# Fitting a nanobody to a Sphingobacterium monooxygenase

This site on the antibiotic biosynthesis monooxygenase from Sphingobacterium posed a mixed chemical problem. Its helices and neighboring loop placed phenylalanine and methionine beside histidine, glutamate and exposed backbone, so a binder had to cover nonpolar surface without leaving buried polar groups unpaired.

Target sequence: MVLEVVKLTVKEGQQENFERDYKIAAQYISASKGYIRHSIHKSLEKSNEYIQFVEWENLEDHTVTFFESELFQEWAKLLHHYYDPMPTVEHYDTANILG

Starting nanobody: EVKLVESGGGLVQPGGSLRLSCAASGFTNDFYRNGWYRQTPGKQRDLVADIDDGGSTNYGDSVKGRFTISRDNTKNTVYLQMNSLKPEDTAVYYCARSPWFLPGVPNYWGQGTQVTVSS

The predicted pose of the binder on its target:
């Protein structure tokens, strides 16, 4: 099980539009094979920044299956124009080193 | 079926120029970083240059100022213009694609094209 972590920087003044479209786009990522759950949170320090967490069964469920799907195309069509810069992503093991 | 096909390799004298091309087909989207890597015998593949769909580029230190990566979205083709070639540039050059969000972690590789810089 894999945790996707991404910081998103949304174009200034577009936060309300982004949040509305994100709620619509969530249906596409949540329908992808290997998706478990996700959340997105607004930064308290920087009003145009968010952090997104997505849990996947396997790394390739994100990096291949979703990324190469028609679901991703719908997701990107709604959301990618809001980002500046385009985000990079990190993946973590969901195993907590504290047990 | 996704494919990356390199072309333009060959034999060239020191100080010469070559232009490599990488044609992509069968991909469902254009949200990749397109890159060139090179490998000499006994070594790992090293990044030469990459470019994202917005045109942002990165270069390996040994090629900065001599090599230029560019893309033609209408042809799904990425180019590597190699100028002022040195014998140290002799290698197999591979085209690669990685998801834009994971630069340097390619999902796909071409088969490679040989570049030889020799007198």

All structures and binding changes described here were computational predictions, not experimental observations. Numbering runs sequentially along each chain and follows no antibody scheme. Residues named from 59 to 91 belong to the target, and all others to the binder. Each round modified the parent, the best design up to that point.

## Round 1: Y32I, W100L, F101L

In the binder's CDR1, Tyr32 touched target Phe67 and hydrogen-bonded to Glu68. In CDR3, Trp100 covered Phe67, Phe72, His80, Met86 and Pro87, while Phe101 met His62, Thr63, Phe67, Thr88 and Val89.

The substitutions were predicted to be strongly deleterious. No reliable binding geometry emerged, possibly because smaller aliphatic side chains could not cover the same surface as the rings.

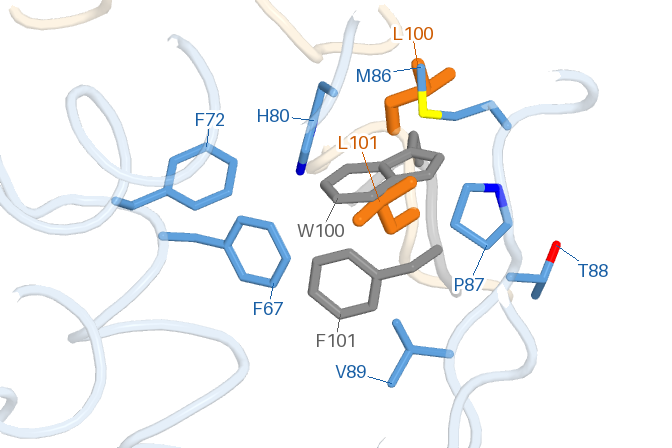
F101L and W100L near target Phe67, His80 and Val89, with old side chains gray, new ones orange and target residues blue. Throughout, dashed lines are the polar contacts of just the one model drawn; some don't hold up in repeat predictions, and the text doesn't count them.

## Round 2: P99L, F101R, L102Y

Binder Pro99 rested on target Phe67, Phe101 lay among His62, Phe67 and Val89, and Leu102 touched Thr63 and His91.

This set was computed to be highly unfavorable, and the binder could not be placed with confidence. Burying arginine's charge or losing proline's rigidity may have disrupted CDR3.

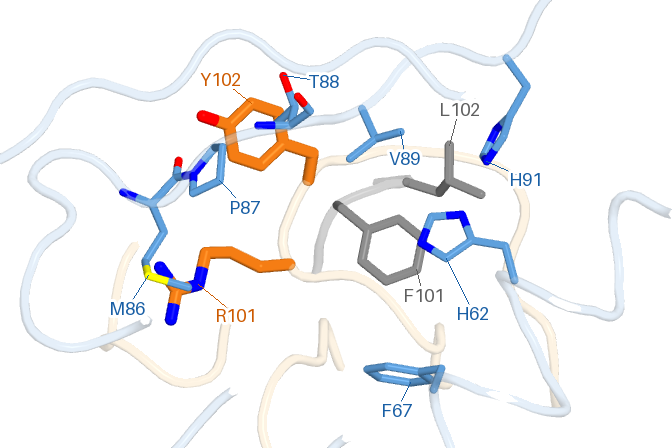
F101R and L102Y, laid onto the parent's pose, near target Phe67, Val89 and His91.

## Round 3: N29I, Y32K, F101L

Binder Asn29 hydrogen-bonded to the target's Phe67 backbone and touched Phe72. Tyr32 bonded to Glu68 and, like Phe101, contacted Phe67.

Together the changes were predicted to be very harmful. The pose was again uncertain, although stripping aromatic partners from Phe67 was a plausible cause.

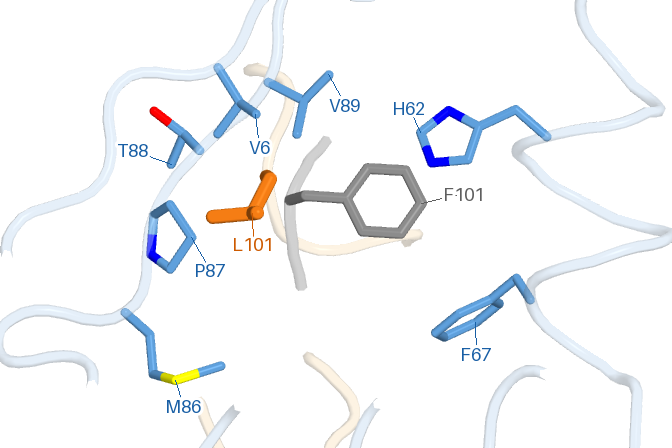
F101L, superimposed on the parent's pose, near target His62, Phe67 and Val89.

## Round 4: L102F, P103A, N107L

In CDR3, Leu102 contacted target Thr63 and His91, Pro103 grazed Thr88, and Asn107 hydrogen-bonded to the Thr63 backbone.

The combination was predicted to be neutral, and the parent stayed. Phe102 kept only Thr63, Ala103 had no lasting contact, and Leu107 brushed Thr63 and Val64. Phe101 also lost its backbone hydrogen bond with Val89, suggesting that these interactions were dispensable here.

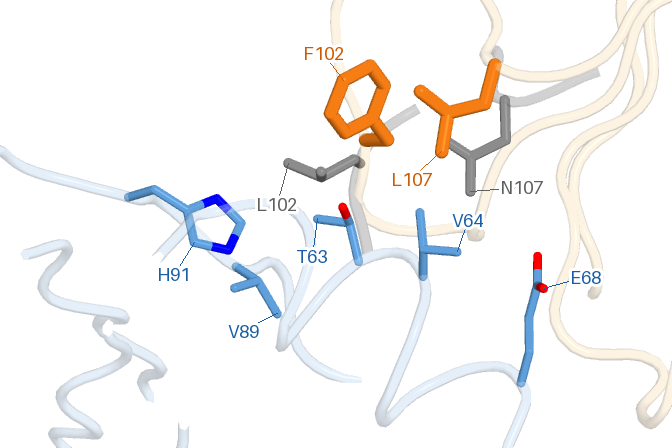
L102F and N107L beside target Thr63, Val64 and His91.

## Round 5: F31Y, S98G, W100Y

Binder Phe31 lay against target Phe67, Phe72, Ala76 and His80, and Ser98 had no regular partner. Trp100 spanned the surface from Phe67 to Met86 and bonded to the Pro87 backbone.

Predicted to be strongly beneficial, this variant became the parent. Tyr31 preserved the old contacts and Gly98 added none. Tyr100 touched Phe72, His80 and Met86, exchanging the Pro87 hydrogen bond for one to His80, while Thr28 lost its bond to the Glu68 backbone. A hydroxyl-bearing ring may have suited the histidine, or glycine may have relaxed CDR3, but no substitution was tested alone.

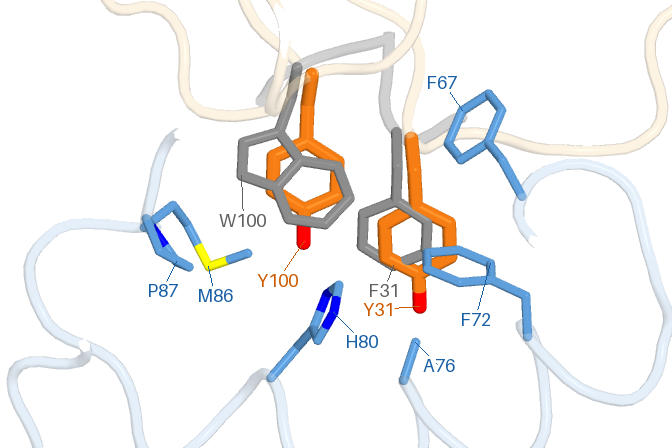
W100Y and F31Y among target Phe72, Ala76, His80 and Met86.

## Round 6: N29H, R33L

In CDR1, Asn29 touched target Phe67 and bonded to its backbone, while Arg33 only skimmed Thr88.

The pair was computed to be favorable and was carried forward. His29 kept the bond and also reached Phe72 and Gln73, whereas Leu33 made no stable contact. The imidazole's broader coverage may have outweighed the loss of Tyr32's bond to Glu68 and Tyr100's contact with Phe72.

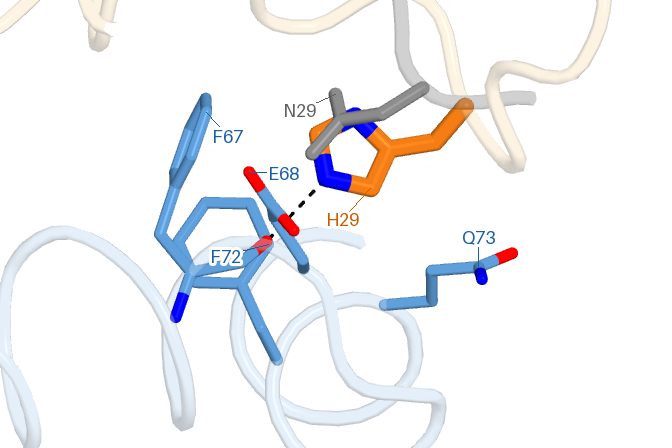
N29H beside target Phe67, Phe72 and Gln73.

## Round 7: S56N, V105K

Neither Ser56 in CDR2 nor Val105 in CDR3 consistently touched the target.

The substitutions were predicted to be harmless but offered no gain, so the parent stood. Both new residues also stayed off the interface, which probably explained the tolerance.

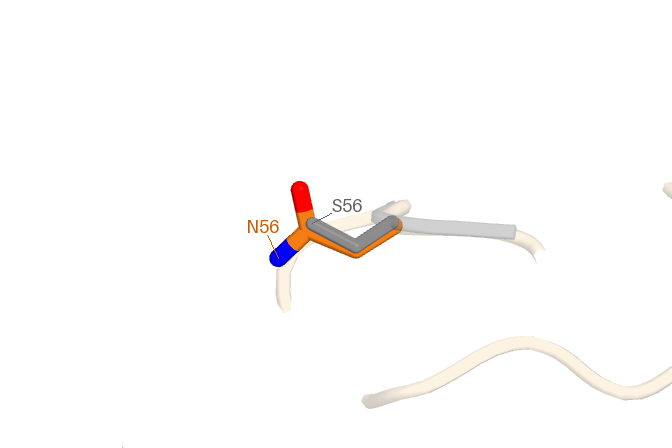
S56N, with no target residue close enough to draw.

## Round 8: H29W, Y31N, N107V

Binder His29 and Asn107 bonded to the backbones of target Phe67 and Thr63, respectively. Tyr31 covered Phe67, Phe72, Ala76 and His80.

This set was predicted to be deleterious. Trp29 shifted to Glu68, Glu70 and Gln73, Asn31 retained only Phe67, and Val107 touched Val64 without a hydrogen bond. Uncovering Phe72 and its neighbors likely cost more than the new contacts returned.

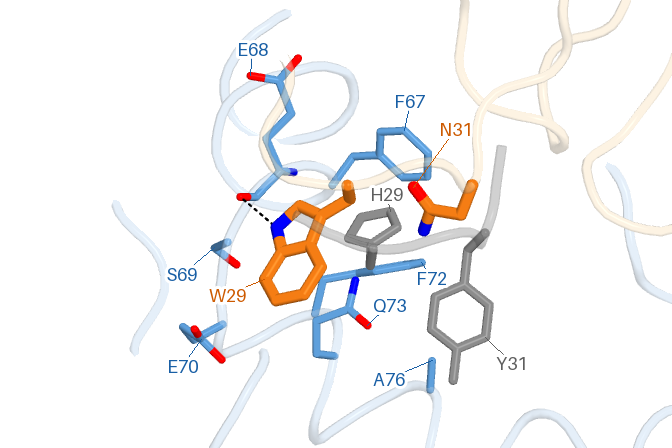
H29W and Y31N near target Phe67, Glu68, Glu70 and Phe72.

## Round 9: T28Q, F101L

Binder Thr28 lightly touched target Glu68 and Gln73. Phe101 fitted against His62, Phe67 and Val89, pairing its backbone with Val89.

The result was computed to be strongly unfavorable. Gln28 remained peripheral, and Leu101 kept the same neighbors but lost the backbone pairing. Tyr31 also left Phe67, and Asn107 lost its Thr63 bond. Removal of the ring seemed the likelier cause, since round 4 had tolerated losing both hydrogen bonds.

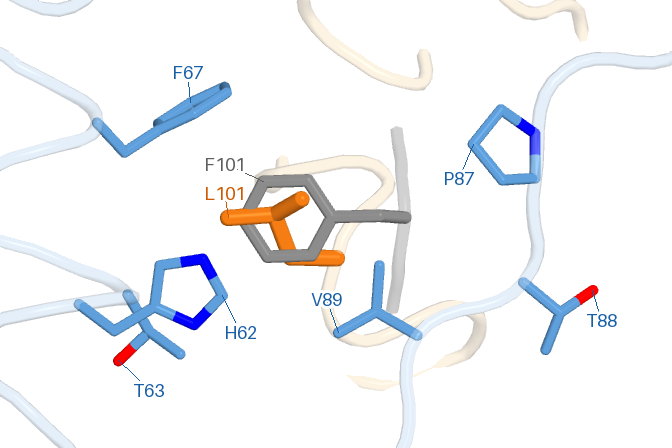
F101L among target His62, Phe67 and Val89.

## Round 10: Y31M, Y100F, F101I

Binder Tyr31 covered the target helix around Phe72 and Ala76, Tyr100 hydrogen-bonded to His80, and Phe101 contacted His62, Phe67 and Val89.

These changes were predicted to be severely harmful. No dependable pose was available to explain why, though the binder had given up two rings and its hydroxyl partner for His80.

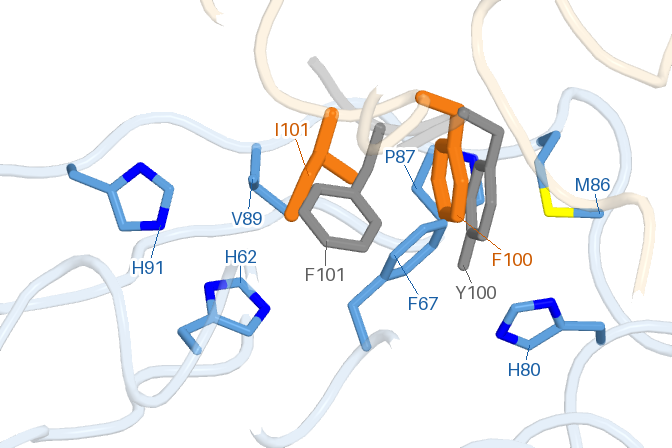
Y100F and F101I near target Phe67, His80 and Val89.

## Round 11: N34D, D53F, Y108H

Asn34 in CDR1 and Asp53 in CDR2 lacked persistent contacts. Tyr108 in CDR3 leaned on target Glu68 and hydrogen-bonded to it.

The trio was predicted to be helpful and entered the parent. Phe53 reached Met86, His108 preserved both Glu68 interactions, and Asp34 stayed out of contact. Thr28 gained Glu70 and Asn107 bonded to Glu68, although Tyr31 lost Phe67. Aromatic rings pair well with methionine, so Phe53 may have contributed alongside the added polar bond.

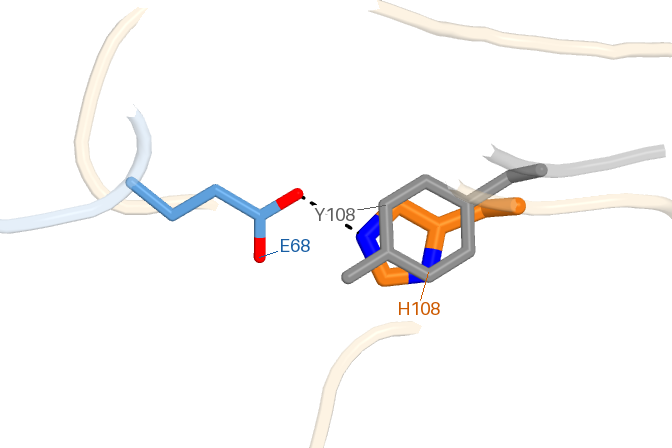
Y108H beside target Glu68.

## Round 12: G98S, L102F, P103Q

Binder Gly98 and Pro103 made glancing contact with target Phe67 and Thr88, respectively, and Leu102 rested on His91.

The variant was computed to be highly unfavorable. Phe102 touched Leu59, Thr63 and His91, Ser98 and Gln103 had no steady partners, and CDR1 lost contacts with Glu70 and Gln73. These changes did not readily explain so large a penalty. Because round 4 had tolerated L102F, altered loop shape after removing glycine and proline was one possibility.

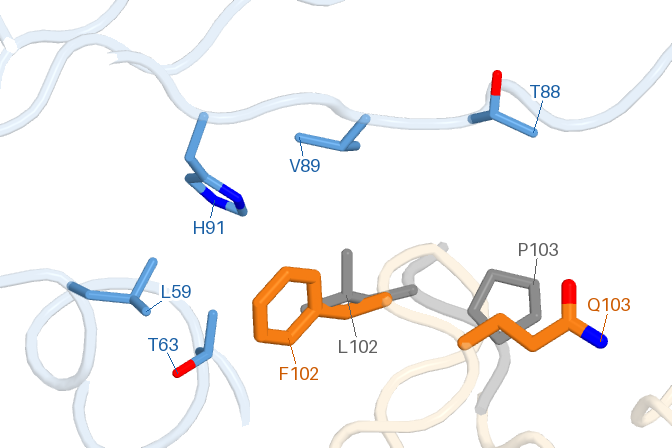
L102F and P103Q near target Leu59, Thr63, Thr88 and His91.

## Round 13: P103R, N107H, H108Y

Binder Pro103 grazed target Thr88, Asn107 bonded to Glu68 and the Thr63 backbone, and His108 bonded to Glu68.

The substitutions were predicted to be harmful. Arg103 found no stable partner, His107 lost both bonds, and Tyr108 kept its Glu68 bond. Thr28 also lost its hold on Glu68 and Glu70, so a thinner polar network was a reasonable explanation.

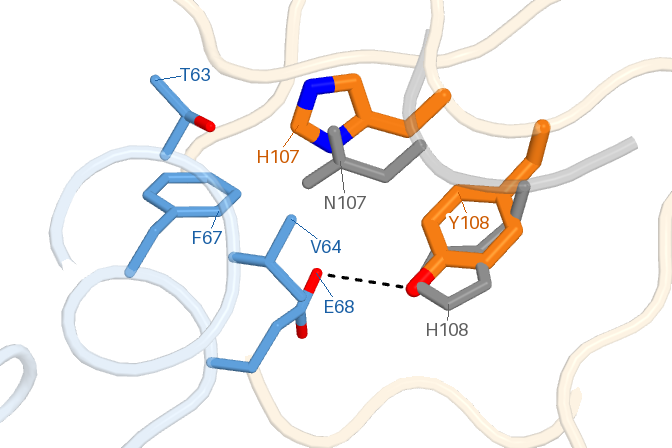
N107H and H108Y near target Thr63, Val64 and Glu68.

## Round 14: Y32I, F53M, F101M

Binder Tyr32 contacted target Phe67 and bonded to Glu68, Phe53 touched Met86, and Phe101 met His62, Phe67, Phe72 and Val89.

Replacing them was predicted to be strongly deleterious. Ile32 kept only Phe67, and Met53 disengaged. Met101 traded His62 for His80 while retaining the Val89 backbone bond, suggesting that this bond could not compensate for the missing rings.

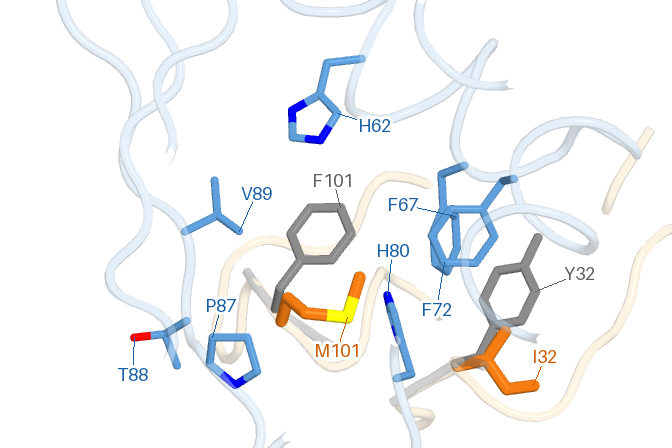
F101M and Y32I near target His62, Phe67, His80 and Val89.

## Round 15: H29S, Y100W, L102R

Binder His29 contacted target Phe67, Phe72 and Gln73, Tyr100 bonded to His80, and Leu102 touched His91.

The net effect was predicted to be neutral, leaving the parent in place. Ser29 touched only Phe67, Arg102 moved to Thr63, and Phe101 lost its Val89 backbone bond. Trp100 covered Phe67, His80 and Met86 and bonded to the Pro87 backbone, which, with new Thr28 and Tyr31 contacts, may have balanced the losses.

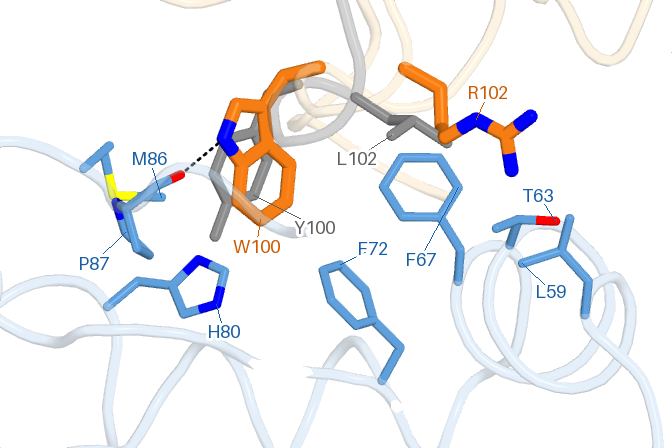
Y100W and L102R near target Thr63, Phe67, His80 and Pro87.

## Round 16: Y31T, Y32F, Y100Q

Binder Tyr31 lay on target Phe72, Ala76 and His80, Tyr32 bonded to Glu68, and Tyr100 engaged His80, Met86 and Pro87.

This combination was computed to be very unfavorable. Thr31 scarcely reached Phe67, Phe32 kept its packing without the hydrogen bond, and Gln100 lost steady contact. Smaller polar residues at 31 and 100 probably left the surface around His80 uncovered.

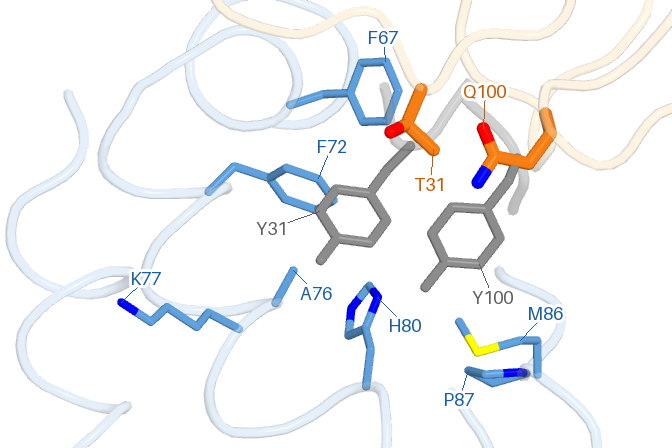
Y31T and Y100Q near target Phe72, Ala76, His80 and Met86.

## The resulting design and the target's preferences

The best design came from round 11 and carried N29H, F31Y, R33L, N34D, D53F, S98G, W100Y and Y108H. It was predicted to bind far better than the starting nanobody, with a confidently modelled interface.

Final sequence: EVKLVESGGGLVQPGGSLRLSCAASGFTHDYYLDGWYRQTPGKQRDLVADIDFGGSTNYGDSVKGRFTISRDNTKNTVYLQMNSLKPEDTAVYYCARGPYFLPGVPNHWGQGTQVTVSS

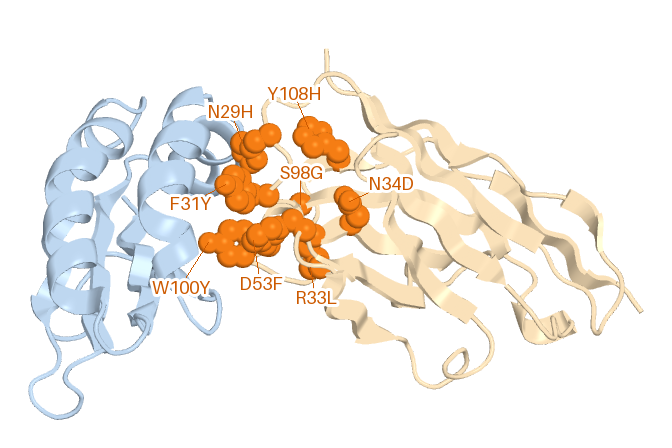
The whole final complex, with the target pale blue, the binder pale orange and side chains that differ from the start as orange spheres.

The predictions favored aromatic coverage of the target's Phe67, Phe72 and His80 region. Binder Phe101 was the most consistent preference, since every variant replacing it fared far worse, although none changed it alone. Position 31 favored tyrosine or phenylalanine, and position 100 a ring able to hydrogen-bond, either tyrosine or tryptophan.

Around that core, the favored design offered hydrogen-bond donors at 32, 107 and 108 to target Glu68, His29 to the Phe67 backbone, and Phe53 to Met86. It also kept Gly98, Pro99 and Pro103, which may have shaped CDR3. These preferences were less certain because substitutions came in groups. Positions 56 and 105 tolerated change, as did 102 in some combinations. Above all, the predictions argued against exchanging the central rings for aliphatic, small polar or charged side chains.